Student: The target is a helix-turn-helix transcriptional regulator from Actinomycetes, and the binder is a nanobody.
Target sequence: MTRAEREVVALVADGLTNPQIGVRLFMSRSTVKTHLAHVFAKLAVTSRAELAAAAVRRSGSGRVASGG
Starting nanobody: QVQLQESGGGLVMTGGSLRLSCAVSGRTDDLRGIAWFRQAPGKEREFVSGMNVSLDSTYSADSVKDRFTISRDKTKNTVYLQMNSLKPEDTAVYYCAALPRSRRRFTTSPSSFSYWGQGTQVTVSS

The predicted pose of the binder on its target:
């Protein structure tokens, strides 16, 4: 993941909405959406809940079992 | 310490364009963000556009997002505000401001910004 993608994922895991993420990072809502779409594909997840769970597993285990 | 110096303000006709510059010097590695604010006569200072210096991402107030563009020249440590399709309501003193890395999060509130330039006047006539 890119640096921008990592920053977005961390804020999703903290429960922020796309507009809130945009303010936190000085990033447009459309750019946040684009980063999330790329992250969803890279992590093979389809929802924010799945993304948040994947982010917790990554911090605890160092590797996701399915690499996509 | 960080120092900010604005330039490029002036008088322009409605529909015209201006480009503001903010020269950034000092401990520039201690910054999280750089933003433009403006203060019209009788109004509070308001957020215009900002840049995340780590990500180079940008964020603009809805009132200007289709007309104003913030950008940076890293080699000159200079941040720009390109203002197109200017309107009389854009008349204000424009300020460059910087958010230190010690701030945990961005906001559009002026109170969150620790470093300020002196301001440059932009006047848009009809």
């Amino acid at each position: 993941m890119t640096r921008a993608e990592r920053e977005v994922v961390a804020l999703v895991a903290d429960g922020l909405t796309n507009p809130q993420i945009g303010v936190r990072l000085f990033m447009s809502r459309s750019t946040v959406k684009t980063h999330l779409a790329h992250v969803f594909a890279k992590l093979a997840v389809t929802s924010r809940a799945e993304l948040a769970a994947a982010a917790v597993r990554r911090s605890g285990s160092g590797r996701v079992a399915s690499g996509g | 310490q960080v120092q900010l110096q604005e330039s490029g303000g002036g008088l322009v006709m409605t529909g015209g364009s201006l480009r503001l510059s903010c020269a950034v010097s000092g401990r520039t590695d201690d910054l999280r963000g750089i933003a433009w604010f403006r203060q019209a006569p009788g109004k509070e200072r308001e957020f215009v556009s900002g840049m995340n210096v780590s990500l180079d991402s940008t964020y603009s107030a809805d009132s200007v997002k289709d007309r104003f563009t913030i950008s940076r020249d890293k080699t000159k440590n200079t941040v720009y505000l390109q203002m197109n399709s200017l309107k009389p309501e854009d008349t204000a003193v424009y300020y460059c401001a910087a958010l230190p890395r010690s701030r945990r999060r961005f906001t559009t509130s002026p109170s969150s910004f620790s470093y300020w330039g002196q301001g440059t006047q932009v006047t848009v006539s009809s």
Every structure and every binding outcome we discuss comes from computation; none of it has been measured. The first candidate puts tyrosine in place of Asn52, in the binder's CDR2 loop. The model can't place the starting design reliably on the target, so I can't say what Asn52 touches. What happens to binding?

Tutor: It likely goes down, so the starting design stays the working design. Tyr52 has no reliable placement either, so the contacts can't explain the drop.

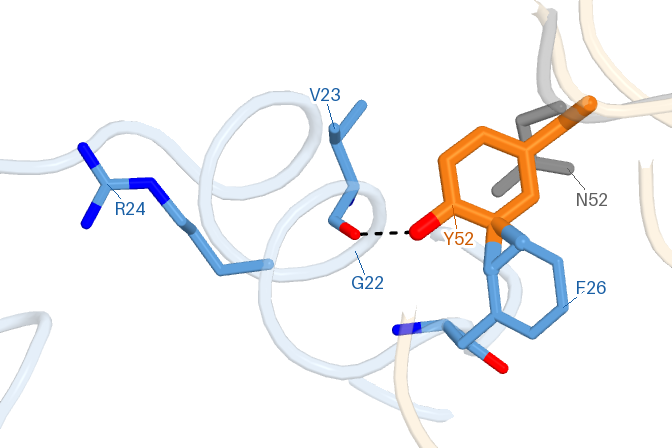
Tyrosine in place of the binder's Asn52, near the target's Gly22, Val23, Arg24 and Phe26; in this and later close-ups the old side chain is gray, the new one orange and the target's residues blue. Only one of the repeated predictions is pictured each time, with dashes for its possible hydrogen bonds; the text follows the consensus of the predictions, so the two can differ.

Student: The next candidate has two mutations: aspartate in place of Ser54 in CDR2, and methionine in place of Phe106 in CDR3. The old contacts are still unknown. Does the binder now attach to the target better than before?

Tutor: Yes, much better by the prediction, and this becomes the working design. The model now settles on a definite interface. Asp54 packs against the target's Arg3 and forms a salt bridge with it, as opposite charges can. Met106 packs on the target's Arg24, Leu25 and Phe26, while its backbone hydrogen-bonds with Arg24's backbone. The two mutations arrive together, so neither can claim the gain.

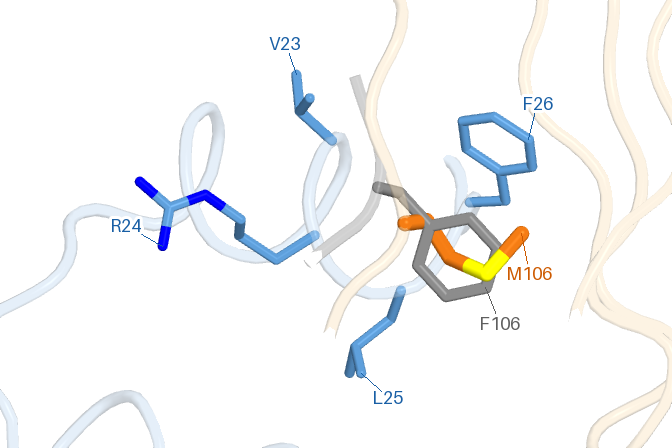
Methionine in place of the binder's Phe106, with the target's Val23, Arg24, Leu25 and Phe26.

Student: Now isoleucine in place of Leu55 and phenylalanine in place of Tyr59, both in CDR2. Leu55 packs on the target's Arg3, Ala4 and Glu7; Tyr59 packs on its Gly22, Val23 and Phe26. Does this pair leave binding intact?

Tutor: No, it is predicted to impair binding severely, and the working design stays. Ile55 loses Glu7 and Phe59 loses Gly22. The binder's Arg105 also ends up near the target's Arg24, where like charges probably repel. Which change costs most can't be told from this pair.

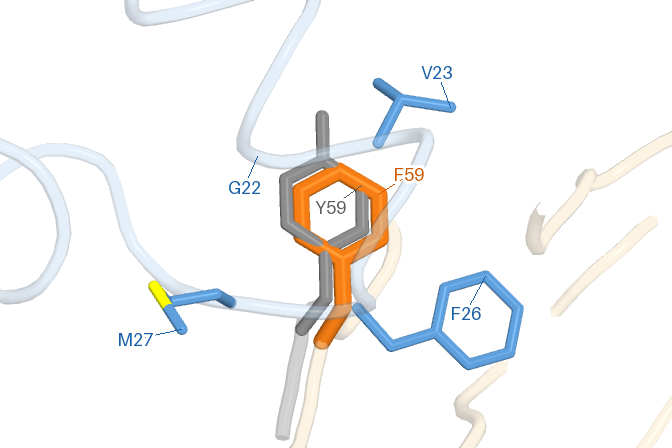
Phenylalanine in place of the binder's Tyr59, with the target's Gly22, Val23, Phe26 and Met27.

Student: Next, isoleucine in place of both Ser57 in CDR2 and Met106 in CDR3. The Ser57 side chain hydrogen-bonds to the backbone of the target's Leu25 and Phe26, and the residue packs on Met27. Met106 has the contacts you described. Does the double change strengthen the binder's hold?

Tutor: No, binding is expected to get much weaker, so the working design is unchanged. The model loses its reliable placement, and with it the contacts of both residues. One likely factor is that isoleucine's side chain can't hydrogen-bond as serine's does, but the pair doesn't separate the two positions.

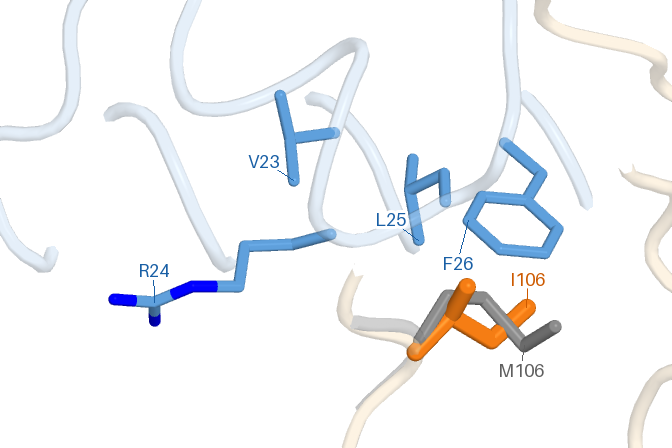
Isoleucine in place of the binder's Met106, with the target's Val23, Arg24, Leu25 and Phe26.

Student: Take a single mutation, methionine in place of Thr58 in CDR2. Thr58 uses its backbone to hydrogen-bond with the backbone of the target's Phe26 and Ser28. True or false: methionine strengthens binding?

Tutor: False; predicted binding is essentially unchanged, and the working design stays. Met58 keeps both backbone bonds, which probably explains why the swap is tolerated. Nearby, the binder's Leu55 gains contact with the target's Leu25, while Arg105 loses Leu11.

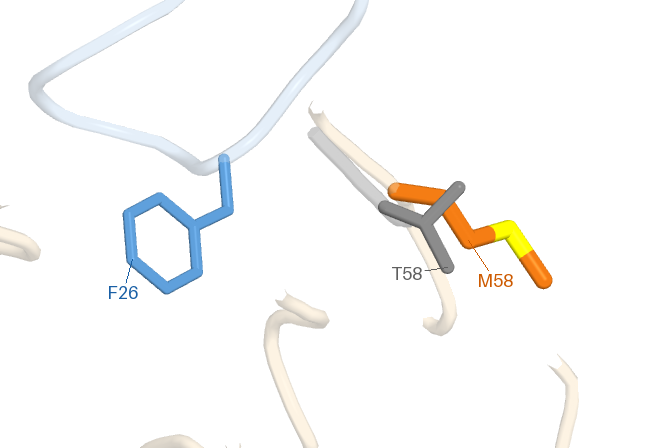
Methionine in place of the binder's Thr58, with the target's Phe26.

Student: This candidate combines isoleucine in place of Leu55 with serine in place of Thr58. Leu55 packs on the target's Arg3, Ala4 and Glu7, and Thr58 makes those two backbone bonds. Is it an improvement?

Tutor: No, the prediction is a large regression, and the working design holds. Ser58 keeps both backbone bonds, but Ile55 again loses Glu7. The binder's Arg101 also comes close to the target's Arg3, an unfavorable pairing of like charges. Those changes may contribute, though the two mutations aren't tested apart.

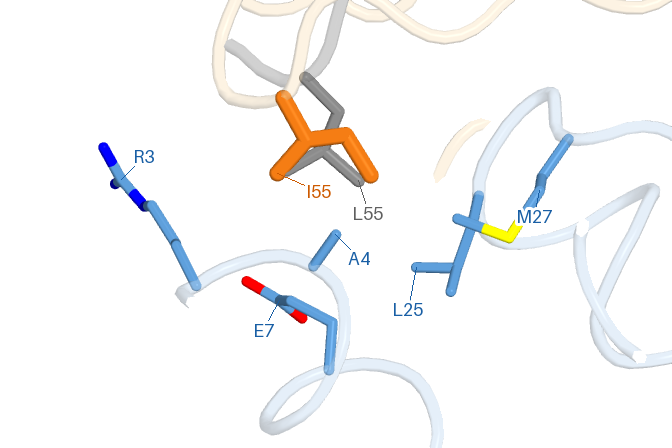
Isoleucine in place of the binder's Leu55, with the target's Arg3, Ala4, Glu7, Leu25 and Met27.

Student: Back to Ser57, with its side-chain hydrogen bonds to the backbone of Leu25 and Phe26 and its packing on Met27. What happens to binding with histidine there, and nothing else changed?

Tutor: It likely goes down, by a lot, and the working design stays. The reliable placement disappears. Histidine can also hydrogen-bond, so polarity alone doesn't seem to be enough; its larger size may be the trouble.

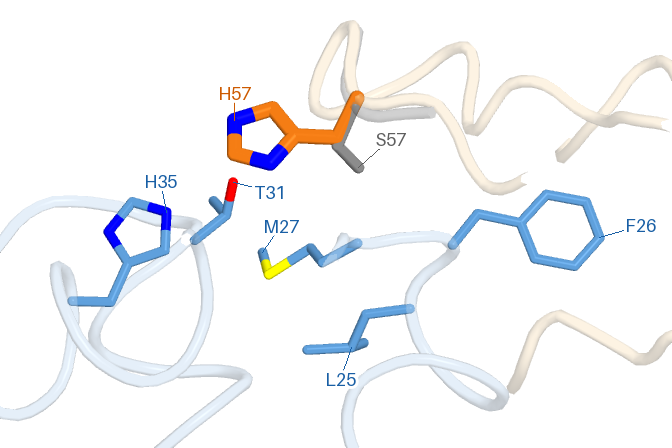
Histidine in place of the binder's Ser57, with the target's Leu25, Phe26, Met27, Thr31 and His35.

Student: Now leucine in place of Asn52 in CDR2, plus tyrosine in place of Thr108 in CDR3. In the working design, the Asn52 side chain hydrogen-bonds to the backbone of the target's Leu25, and Thr108 only grazes Val23 and Phe26. Does the binder attach better with both?

Tutor: No, it is predicted to attach far less well, so nothing is carried forward. Neither new residue has a dependable position. Leucine's side chain can't replace asparagine's hydrogen bond, which may be part of the loss, but the bulkier Tyr108 could matter too.

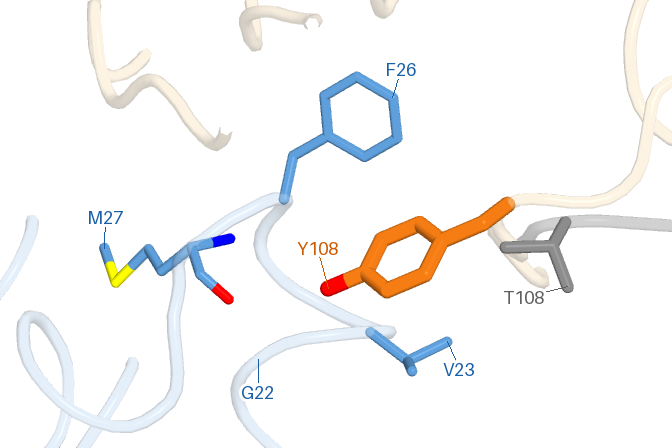
Tyrosine in place of the binder's Thr108, with the target's Gly22, Val23, Phe26 and Met27.

Student: Suppose glycine alone takes the place of Leu55, the residue resting on the target's Arg3, Ala4 and Glu7. Is binding left intact?

Tutor: No, the model expects it to be badly impaired, and the working design stays. No reliable placement remains. Glycine has no side chain to fill leucine's place, which probably accounts for much of the loss.

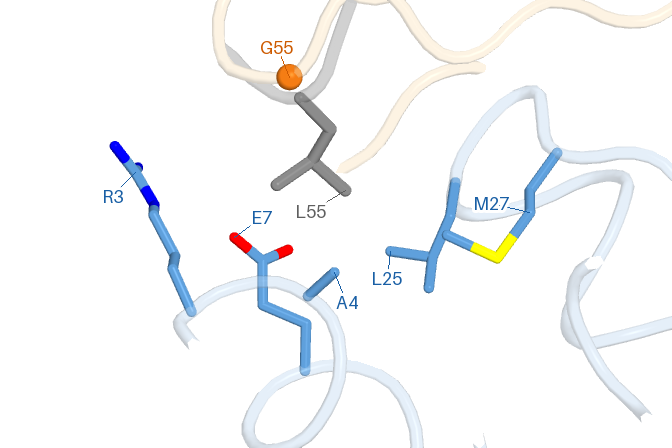
Glycine in place of the binder's Leu55, with the target's Arg3, Ala4, Glu7, Leu25 and Met27.

Student: And glycine alone in place of Ser57, which bonds to the backbone of Leu25 and Phe26 and packs on Met27? Does that strengthen the hold?

Tutor: No, predicted binding gets much weaker, and the working design remains. Gly57 only brushes the target's Phe26. Thr58 next door loses its backbone bond with Ser28, although Leu55 gains contact with Leu25. The likely reason is the missing side chain, and the hydrogen bonds that go with it.

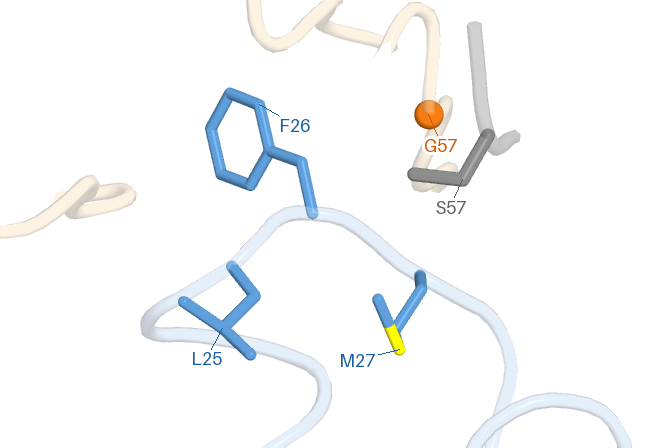
Glycine in place of the binder's Ser57, with the target's Leu25, Phe26 and Met27.

Student: Over to CDR3, with tyrosine in place of Arg105. The arginine packs on the target's Leu11 and Arg24. True or false: tyrosine strengthens binding?

Tutor: True, binding is predicted to improve, and this candidate becomes the working design. Tyr105 packs on the same two residues. The gain may come from removing a positive charge beside the target's positively charged Arg24.

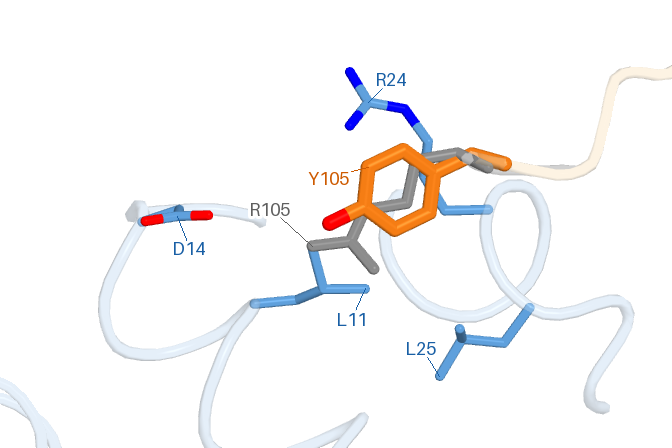
Tyrosine in place of the binder's Arg105, with the target's Leu11, Asp14, Arg24 and Leu25.

Student: Serine in place of Tyr59 comes next, alone this time. Tyr59 packs on the target's Gly22, Val23 and Phe26. Is this variant an improvement?

Tutor: No, it's a large regression in the prediction, so Tyr59 stays. Ser59 reaches only Phe26. Elsewhere, Asn52 loses its packing on Leu25, Thr58 its bond with Ser28, and Met106 its packing on Arg24; Thr108 gains contact with Phe26. Serine is probably too small to cover the surface tyrosine does.

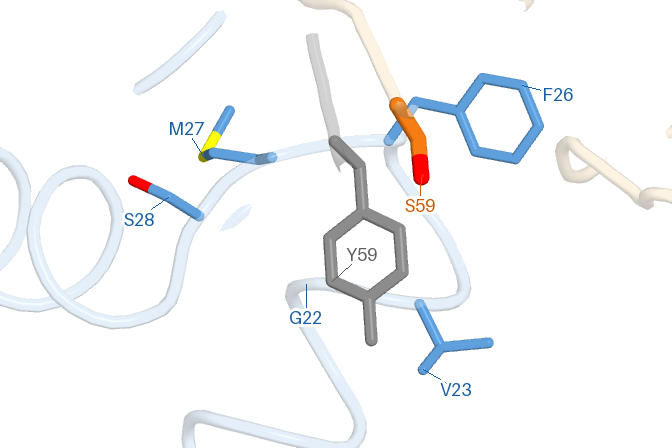
Serine in place of the binder's Tyr59, with the target's Gly22, Val23, Phe26, Met27 and Ser28.

Student: Another CDR2 pair: tryptophan in place of Ser57 and aspartate in place of Thr58. Ser57 has its side-chain bonds to Leu25 and Phe26 and its packing on Met27; Thr58 has its backbone bonds with Phe26 and Ser28. What happens to binding?

Tutor: It likely goes down sharply, and the working design is kept. Both sets of contacts vanish along with the reliable placement. Tryptophan's bulk is a plausible cause, but Asp58 arrives with it and may share the blame.

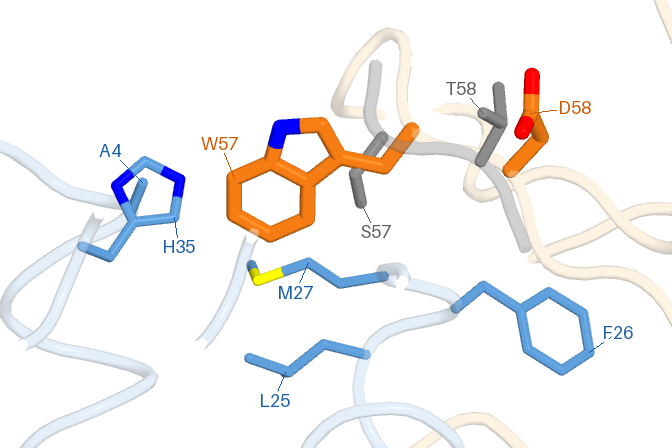
Tryptophan in place of the binder's Ser57 and aspartate in place of its Thr58, with the target's Ala4, Leu25, Phe26, Met27 and His35.

Student: Now valine in place of Leu31 in CDR1 and leucine in place of Val53 in CDR2. Neither old residue holds a steady contact with the target. Does the binder attach better than before?

Tutor: Yes, it is predicted to attach better, and both mutations carry forward in the new working design. Yet neither new residue steadily touches the target, so the contacts don't explain the gain or say which mutation matters.

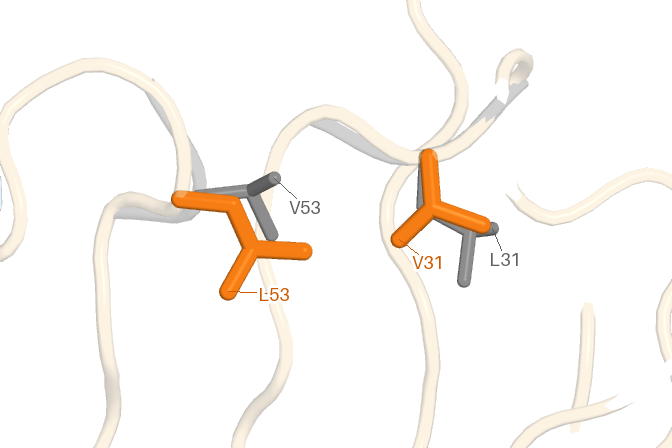
Valine in place of the binder's Leu31 and leucine in place of its Val53, with no target residue close enough to be drawn.

Student: Two more in CDR3: lysine in place of Ser109 and tyrosine in place of Phe113. Ser109 has no steady contact, and Phe113 just skims the target's Phe26. Is binding left intact?

Tutor: Yes, essentially untouched in the prediction, so the working design stays as it is. Lys109 makes no steady contact and Tyr113 still only skims Phe26. Some neighboring contacts shift: Asn52 and Met106 lose packing on Leu25, Thr58 loses its bond with Ser28, and Thr108 gains Phe26. Both mutated positions seem peripheral.

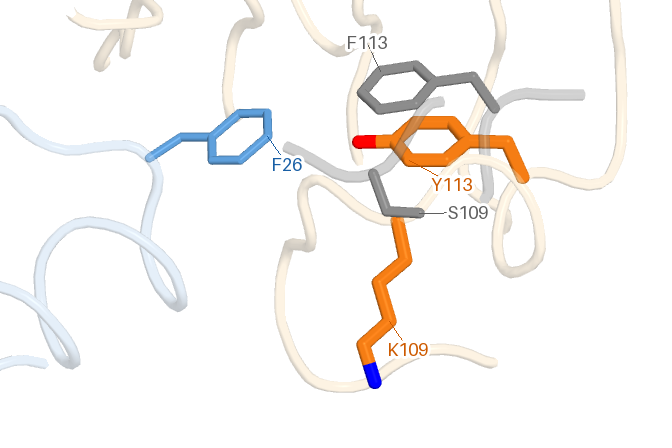
Tyrosine in place of the binder's Phe113 and lysine in place of its Ser109, with the target's Phe26.

Student: Phenylalanine in place of Tyr105 and isoleucine in place of Thr107, then. Tyr105 now packs on the target's Leu11, Arg24 and Leu25, while Thr107 lightly meets Val23 and Phe26. Does the pair strengthen the hold?

Tutor: No, binding is predicted to become much weaker, and the working design stands. Phe105 keeps all three contacts, and Ile107 loses only its light touch on Val23. Such small differences don't account for so large a drop, and the pair can't show which mutation causes it.

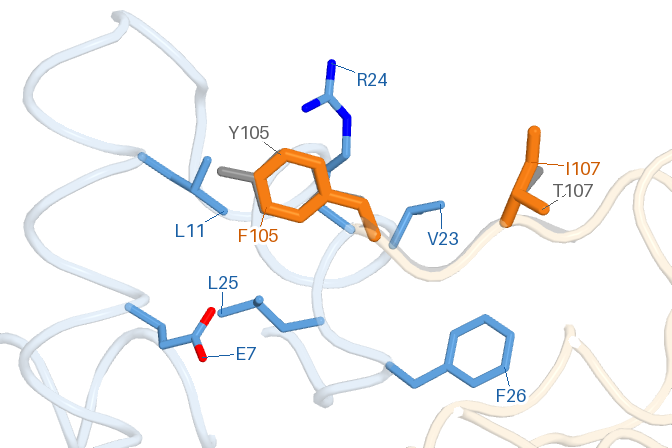
Phenylalanine in place of the binder's Tyr105 and isoleucine in place of its Thr107, with the target's Glu7, Leu11, Val23, Arg24, Leu25 and Phe26.

Student: Next, leucine in place of Ile34 in CDR1 and histidine in place of Tyr59 in CDR2. Ile34 slightly touches the target's Phe26; Tyr59 packs on Gly22, Val23 and Phe26. True or false: this strengthens binding?

Tutor: False; predicted binding gets much weaker, and the working design is unchanged. Leu34 has no steady contact, and His59 keeps only Phe26. Asn52, Ser57 and Thr58 also lose contacts, while Thr108 gains Phe26. Histidine's smaller ring may cover less of the target, though Leu34 could contribute.

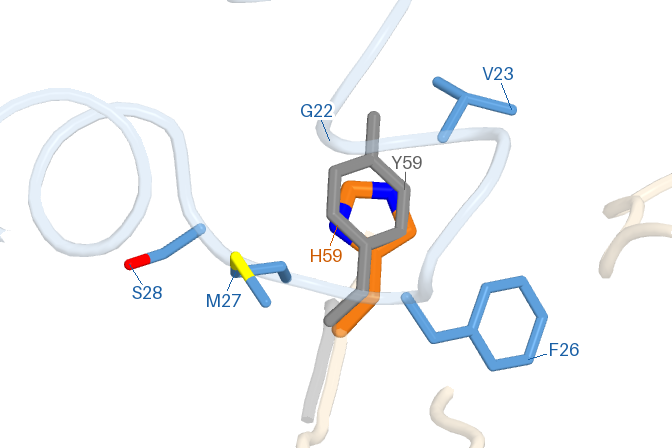
Histidine in place of the binder's Tyr59, with the target's Gly22, Val23, Phe26, Met27 and Ser28.

Student: Which design finishes as the best, then?

Tutor: The one carrying Val31, Leu53, Asp54, Tyr105 and Met106, predicted to bind far better than the start.
Final nanobody: QVQLQESGGGLVMTGGSLRLSCAVSGRTDDVRGIAWFRQAPGKEREFVSGMNLDLDSTYSADSVKDRFTISRDKTKNTVYLQMNSLKPEDTAVYYCAALPRSRRYMTTSPSSFSYWGQGTQVTVSS

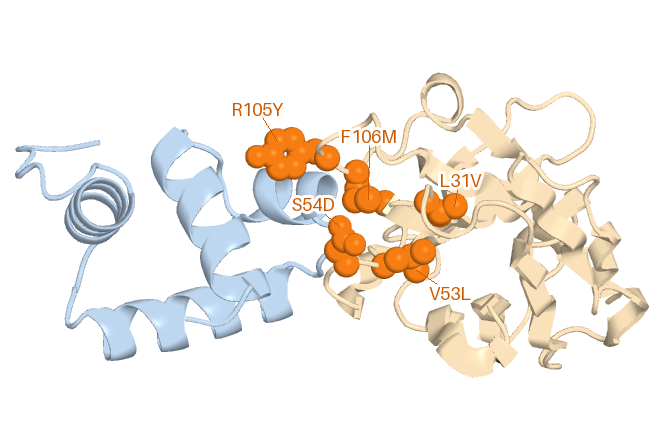
The whole final complex, with the target in pale blue, the binder in pale orange and the side chains that differ from the start as orange spheres.

Student: So what does this target want from a binder?

Tutor: The predictions favor a CDR2 loop that fits closely, supported by CDR3. Position 57 wants a small side chain that can hydrogen-bond to the backbone of the target's Leu25 and Phe26: serine does this, while histidine and glycine each fail alone, and isoleucine and tryptophan fail in pairs. Position 55 wants leucine against Arg3, Ala4 and Glu7. Glycine alone is much worse, and isoleucine does badly in both its pairs. Position 59 wants tyrosine's broad aromatic ring over Gly22, Val23 and Phe26; serine alone is much worse, as are the pairs containing phenylalanine or histidine.

Asparagine suits position 52, where its side chain bonds to Leu25's backbone, though leucine was tried there only with a partner. At position 58 the backbone does the bonding, so methionine is tolerated; serine and aspartate appear only in losing pairs.

An acidic residue at 54 suits the target's Arg3, and methionine at 106 packs on Arg24, Leu25 and Phe26, but their shared gain can't be divided. Tyrosine at 105 is favored over arginine; phenylalanine remains uncertain because it came with Ile107. In the final model, the binder's Arg104 also pairs with the target's Glu7, and Phe47 packs on Phe26.

What to avoid is bulk or a missing side chain at 57, a lost side chain at 55, a small residue at 59, and probably positive charge close to the target's Arg3 or Arg24. The gain from Val31 and Leu53 is a reminder that contacts don't explain everything.